Biochemist: The binder covers a mostly helical surface of the YfcL protein from Paraglaciecola, where aromatic side chains and glycines lie beside polar and acidic residues.

The target sequence is MTITTIVEHAETYFSDVVDKGSDQQLFIAGYLHGHFSLVLATVAQQNMQSVEQFKAVLLASLENAFAKQELELQDQIETKTLVDQLFSLESVLA

The 82-residue minibinder starts as MRKSLGVLIAYRGSRAGIYATLSLFELEVVKRLGEEEPLAQRVLETLDSLAEEAFKVPDEKLEEFYNEVKSILEEIIEEVEN

Modelled complex:
């Protein structure tokens, strides 16, 4: 499992949600996509190869934003659930 | 794109809503035009700038920023879809 594979699966999900998502799904996906894109710039800058490190940096970016209380708690939970879903082996292998 | 603009309106008064909407527009621009098109690059630069500004805008100016973002996104829809 590689960072490229995770990115491809995430991009497919994001593309689907902009076509089919409810308002709440669009909100969560858009919020995560923004952080995802920022972290990918860091991945490229540092030539990062570890999926575990990539996920850790993404989660750290989100937790920093959550500490500023930008999202309601339920939205924070939904965002982290989506991260776990995008990084799951079943999602990646599909 | 107008579906994604609906997020901005539905989550009015929310910094996170503004940020998420800008990010959704980036997805849509790349999907519709491809990231290598000159129009796409110009629009993406604008969206990135607004997204960065969203983290800096003080709470008391957030309504003014929301209106600015909404206007800019409506212009982007006109440019990309027409």
């Amino acid at each position: 499992m590689t960072i490229t594979t995770i990115v491809e699966h995430a991009e497919t999900y994001f593309s689907d949600v902009v076509d089919k998502g409810s308002d709440q799904q669009l909100f969560i996906a858009g919020y995560l996509h923004g952080h995802f894109s920022l972290v990918l710039a860091t991945v490229a800058q540092q030539n990062m190869q570890s999926v575990e490190q990539f996920k850790a940096v993404l989660l750290a970016s989100l937790e920093n934003a959550f500490a500023k209380q930008e999202l309601e708690l339920q939205d924070q939970i939904e965002t982290k659930t989506l991260v776990d879903q995008l990084f799951s082996l079943e999602s990646v292998l599909a | 794109m107008r579906k994604s603009l609906g997020v901005l309106i539905a989550y009015r008064g929310s910094r996170a809503g503004i940020y998420a909407t800008l990010s959704l527009f980036e997805l849509e621009v790349v999907k519709r035009l491809g990231e290598e098109e000159p129009l796409a690059q110009r629009v993406l630069e604008t969206l990135d700038s607004l997204a960065e500004e969203a983290f800096k805008v003080p709470d008391e100016k957030l309504e003014e920023f929301y209106n600015e973002v909404k206007s800019i996104l409506e212009e982007i829809i006109e440019e990309v879809e027409n």

How do they meet?

Structural biologist: The binder's second helix lies across the target's Phe27, Gly30, Tyr31 and Gly34 and reaches Val18 and Asp19. Its first helix meets the target's Gly21, Gln24, Leu26 and Phe27. All these structures and binding outcomes come from computation, not measurement.

Biochemist: What would you expect L24F to do to binding?

Structural biologist: Probably weaken it greatly. The binder's Leu24, in the second helix, rests on the target's Leu26 and Gly30. Phenylalanine adds Val18 and Ala29, but the binder's Tyr19 and Lys31 lose hydrogen bonds to the target's backbone. The ring may be too bulky for a close fit.

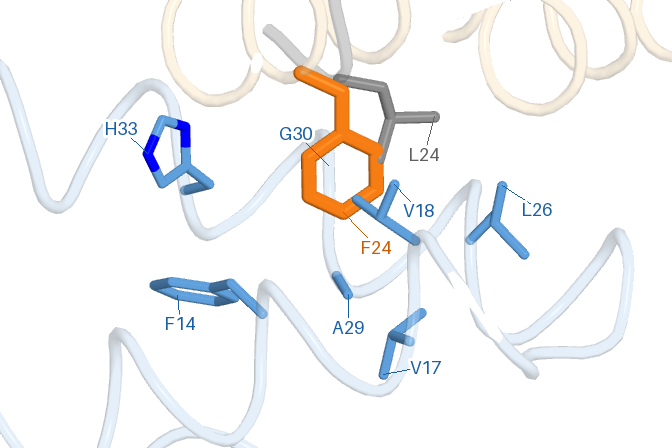
L24F near the target's Val18, Leu26, Ala29 and Gly30, with the old side chain gray, the new one orange and target residues blue. These views use one predicted model apiece and draw its polar contacts as dashes; some don't hold up in repeat predictions, and the text doesn't count them.

Biochemist: Is L27I bad news?

Structural biologist: No, predicted binding rises. Both side chains, a turn further along that helix, touch the target's Phe14, Val18 and His33. Isoleucine's branching may suit this greasy patch, though the unchanged contacts don't explain the gain. This mutant becomes the baseline.

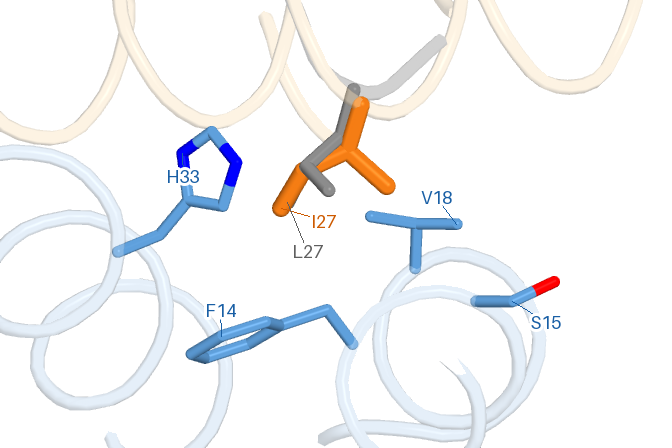
L27I with the target's Phe14, Val18 and His33.

Biochemist: With Ile27 in place, is L24F neutral?

Structural biologist: No, it's predicted to be very detrimental. Leucine fits against the target's Leu26 and Gly30, whereas this mutant has no reliable placement, again suggesting too little room for a ring.

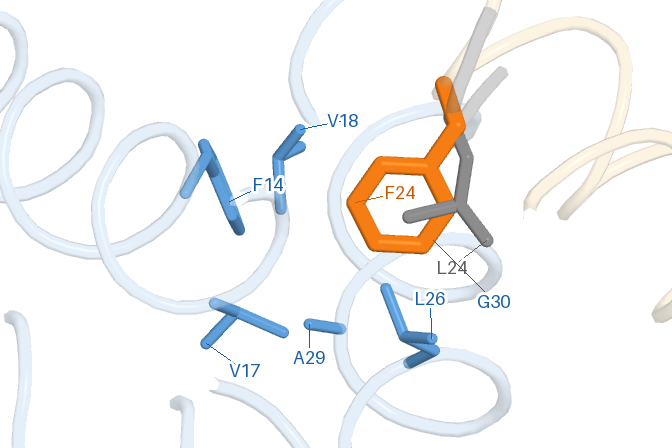
L24F beside the target's Val18, Leu26 and Gly30.

Biochemist: What should F55Y do?

Structural biologist: Probably nothing. The binder's Phe55, in the third helix, leans on the target's loop residue Glu70. Tyrosine keeps that contact and adds a hydrogen bond, perhaps worth little where water competes. The baseline keeps Phe55.

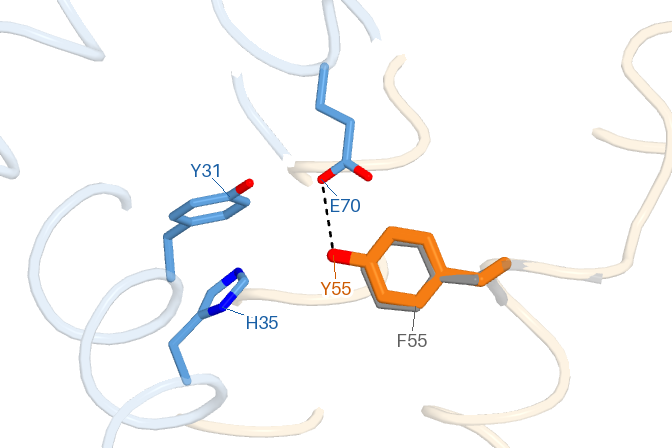
F55Y with the target's Tyr31, His35 and Glu70.

Biochemist: Does A16G hurt?

Structural biologist: Yes, modelled binding suffers. The binder's Ala16, in the second helix, nestles against the target's Phe27 and Tyr31, which glycine only grazes. Losing the methyl probably costs both packing and helix stability.

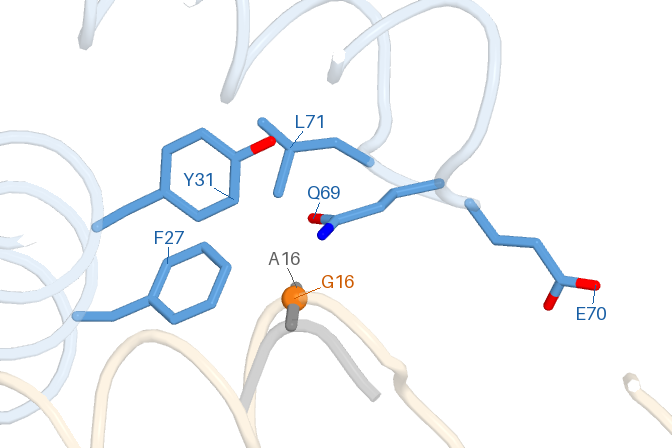
A16G beside the target's Phe27 and Tyr31.

Biochemist: Is A20G/E28F a neutral change?

Structural biologist: No, the predicted loss is large. The binder's Ala20 sits against the target's Phe27, Gly30 and Tyr31, while glycine makes only glancing contact and the binder shifts. Phe28 touches the target's Val18, as Glu28 does. I suspect the missing methyl, but the substitutions can't be separated.

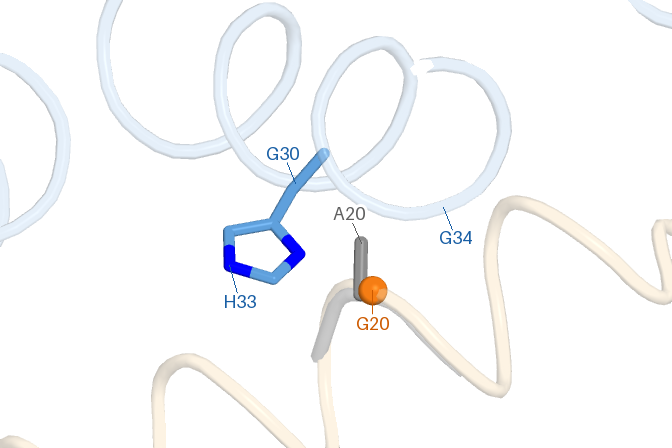
A20G with the target's Gly30, His33 and Gly34, the old binder laid onto the new pose.

Biochemist: What do you expect from K3R/K31R?

Structural biologist: Probably weaker binding. The binder's Lys3, in the first helix, hydrogen-bonds to the backbone of the target's Gly21. Arginine adds a bond to Val18's backbone but stops packing against Asp19 and Gly21. Arg31, like Lys31, bonds to the target's Ser15 and forms a salt bridge with Asp19. Charge is preserved, so shape may matter, at either position.

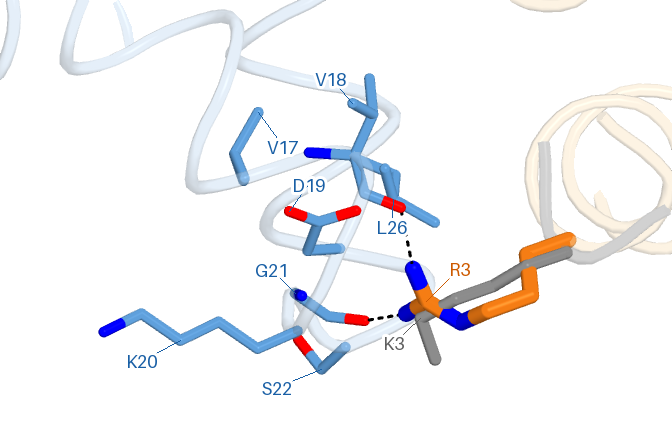
K3R near the target's Val18, Asp19, Gly21 and Leu26.

Biochemist: Is A20S bad news?

Structural biologist: Yes, predicted binding falls sharply, and no convincing complex emerges. Alanine's methyl is tucked against the target's Phe27, Gly30 and Tyr31, where a hydroxyl would probably shed its water without finding a partner.

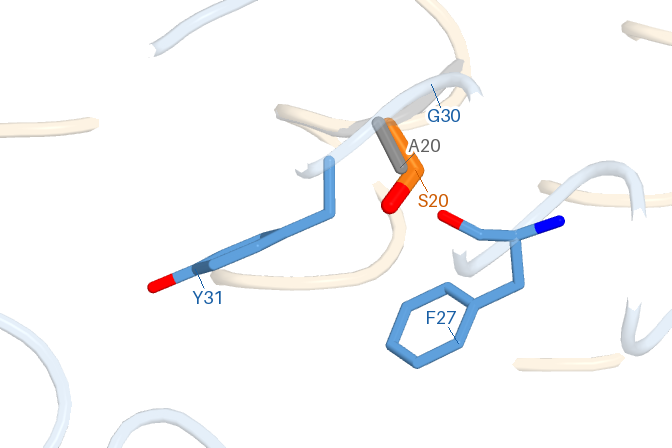
A20S laid onto the earlier design's pose, with the target's Phe27, Gly30 and Tyr31.

Biochemist: Is E26R/A40G neutral?

Structural biologist: No, it's computed to be detrimental. Binder position 26 only brushes the target's His33 with either side chain, and position 40 has no lasting contact. Neither site's contacts explain the loss, though glycine might loosen the third helix.

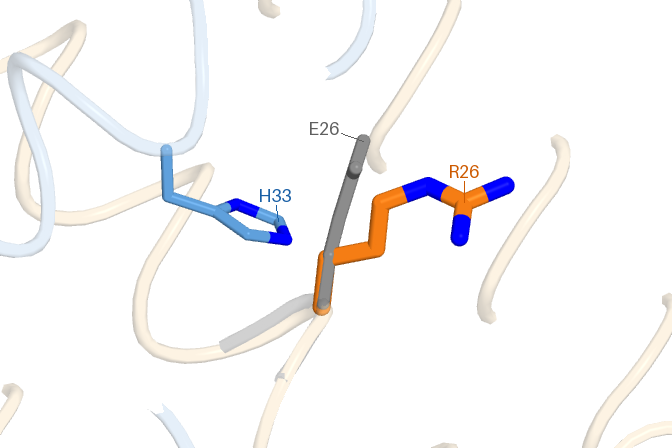
E26R beside the target's His33.

Biochemist: What would L24G do?

Structural biologist: Probably weaken binding severely. Leucine's packing on the target's Leu26 and Gly30 gives way to faint contact with Val18 and Gly30. Taken with the phenylalanine mutants, this suggests the site needs a medium-sized hydrophobic side chain.

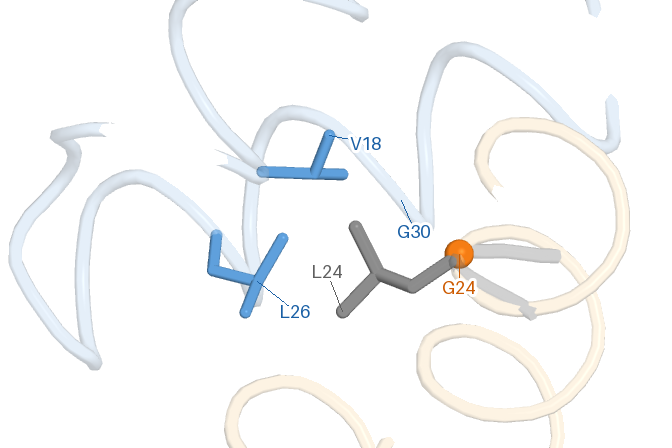
L24G with the target's Val18, Leu26 and Gly30.

Biochemist: Does K31N harm binding?

Structural biologist: Yes, in the predictions. The binder's Lys31, late in the second helix, loses its hydrogen bonds to the target's Ser15 and its salt bridge to Asp19. Asparagine is uncharged and seems too short to replace them.

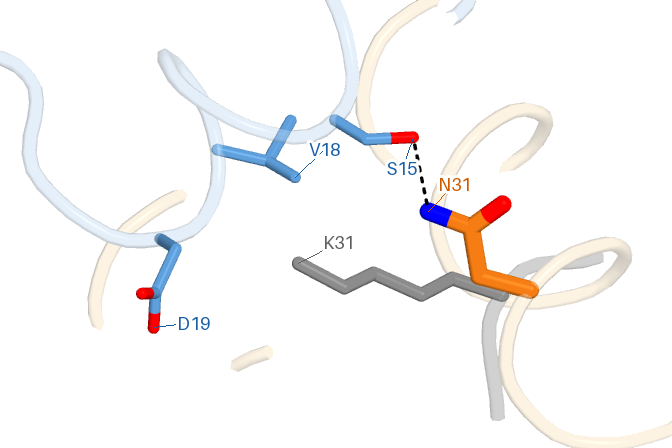
K31N near the target's Ser15, Val18 and Asp19.

Biochemist: Is V7M/A16V neutral?

Structural biologist: No, it's expected to weaken binding. Met7, in the binder's first helix, keeps valine's contacts with the target's Leu26 and Phe27. Val16 keeps alanine's with Phe27 and Tyr31, adding Leu71. Meanwhile the binder's Lys3 packs less well, so extra bulk at either site may nudge the first helix away.

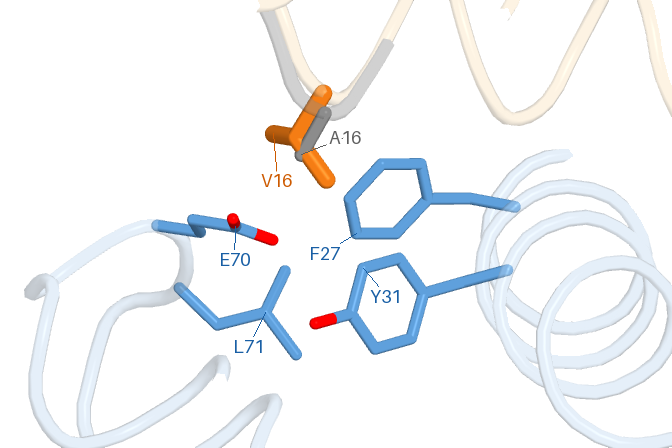
A16V with the target's Phe27, Tyr31 and Leu71.

Biochemist: And your expectation for K31Q?

Structural biologist: Probably weaker binding. Glutamine keeps a hydrogen bond to the target's Ser15, but lacks lysine's bond to its backbone and the salt bridge to Asp19. Both amides fall short, suggesting that positive charge matters here.

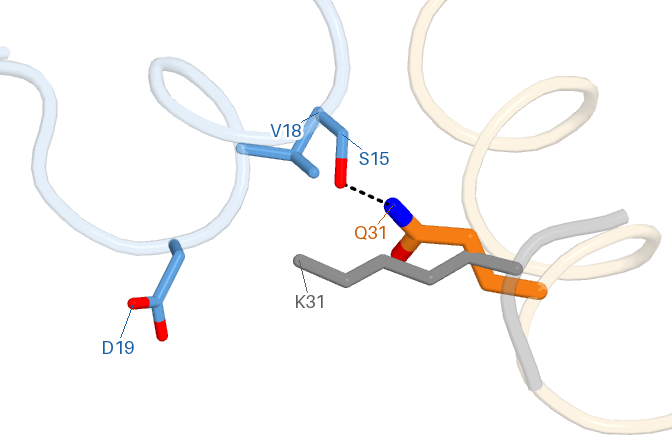
K31Q near the target's Ser15 and Asp19.

Biochemist: Is I27Q bad news?

Structural biologist: Yes, modelled binding suffers badly, and the binder finds no dependable position. Isoleucine covers the target's Phe14, Val18 and His33, a largely nonpolar patch that probably offers an amide little in return for lost water.

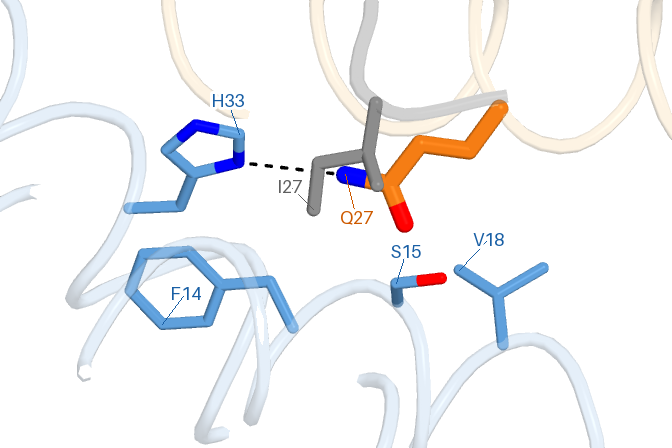
I27Q beside the target's Phe14, Val18 and His33.

Biochemist: Is K3M/K31R neutral?

Structural biologist: No, it's strongly detrimental in the predictions. Arg31 retains the bonds to the target's Ser15 and Asp19, but Met3 loses lysine's hold on Asp19, Gly21 and Leu26. This mutant fares worse than K3R/K31R and differs only at position 3, which suggests a need there for a positive hydrogen-bond donor.

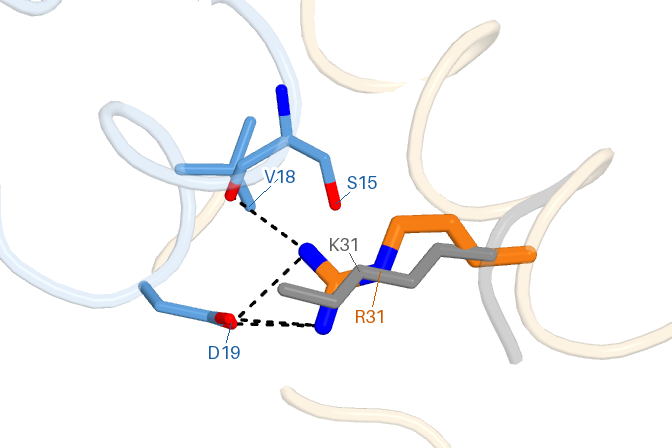
K31R with the target's Ser15, Val18 and Asp19.

Biochemist: What would you expect of A10K/R15H?

Structural biologist: Probably stronger binding. The binder's Ala10, in the first helix, scarcely reaches the target's Asp23, whereas lysine packs against it and forms a salt bridge. Position 15 makes no stable contact either way. The binder's Tyr11 loses its packing on Asp23, and its Tyr19 a hydrogen bond to the target's His35 backbone. The salt bridge plausibly outweighs these, though neither substitution is tested alone. Both join Ile27 in the baseline.

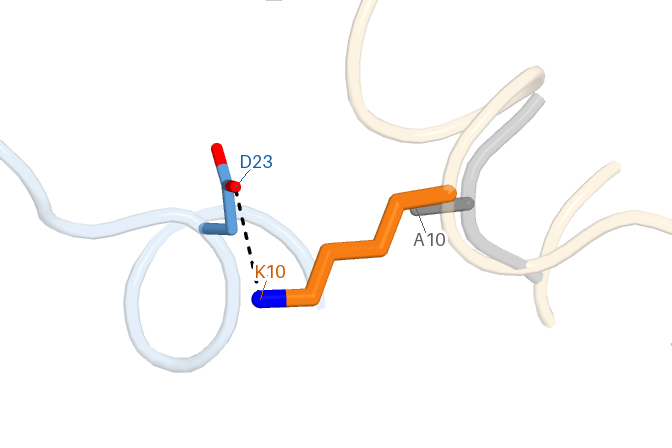
A10K beside the target's Asp23.

Biochemist: Does E26I hurt?

Structural biologist: No, predicted binding stays about the same. Isoleucine packs against the target's His33, which glutamate only skims, but that contact at the interface's edge seems to add little. Glu26 stays.

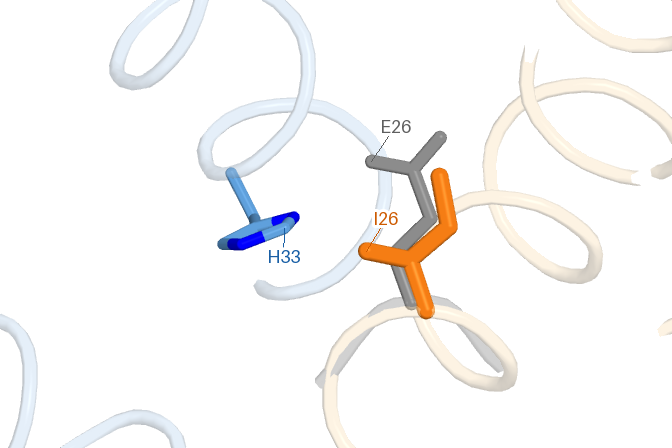
E26I beside the target's His33.

Biochemist: Is V7I/E28A neutral?

Structural biologist: No, predicted binding drops steeply. The binder's Val7 touches the target's Leu26 and Phe27, while isoleucine trades Phe27 for Asp23. Ala28 removes a negative charge near the target's Asp19, but also most of glutamate's packing on Val18. Either loss of packing could be responsible.

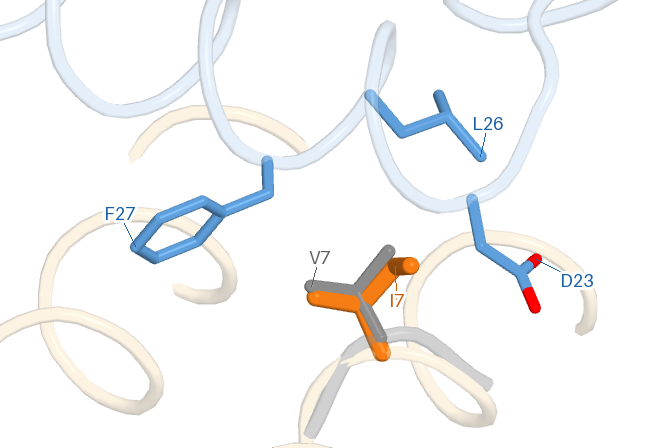
V7I with the target's Asp23, Leu26 and Phe27.

Biochemist: Which design comes out best overall?

Structural biologist: The one carrying A10K/R15H/L27I. It is predicted to bind far better than the starting design, with a confidently modelled interface.

Its sequence is MRKSLGVLIKYRGSHAGIYATLSLFEIEVVKRLGEEEPLAQRVLETLDSLAEEAFKVPDEKLEEFYNEVKSILEEIIEEVEN

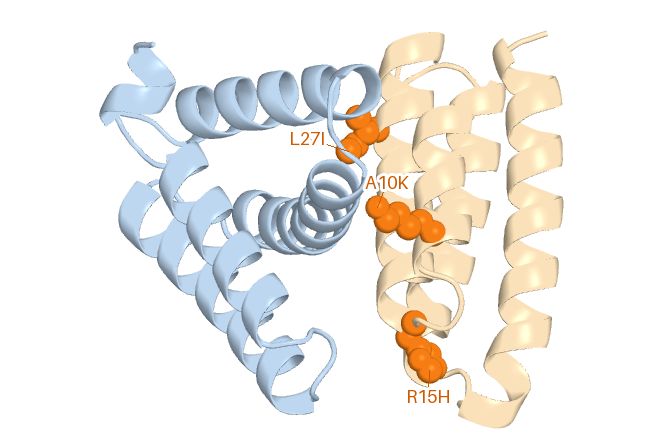
The whole final complex, target pale blue and binder pale orange, with side chains that differ from the start as orange spheres.

Biochemist: So what does this target want from a binder?

Structural biologist: The predictions favor a closely fitted nonpolar center on the binder's second helix. That means alanine at positions 16 and 20 against the target's Phe27 region, leucine at 24 over Leu26 and Gly30, and isoleucine at 27 against Phe14, Val18 and His33.

Around that center they favor lysines: position 3 by the target's Gly21 backbone, 31 by Ser15 and Asp19, and probably 10 by Asp23. The binder's Val7 and Glu28 are best retained, though they change only in double mutants. Its Tyr11, Tyr19 and Ser23 also contact the target but are never varied.

The predictions disfavor glycine in the center, an aromatic ring at 24, polar side chains at 20 or 27, and uncharged replacements for Lys3 or Lys31. Extra contacts from binder positions 26 and 55 bring no computed benefit.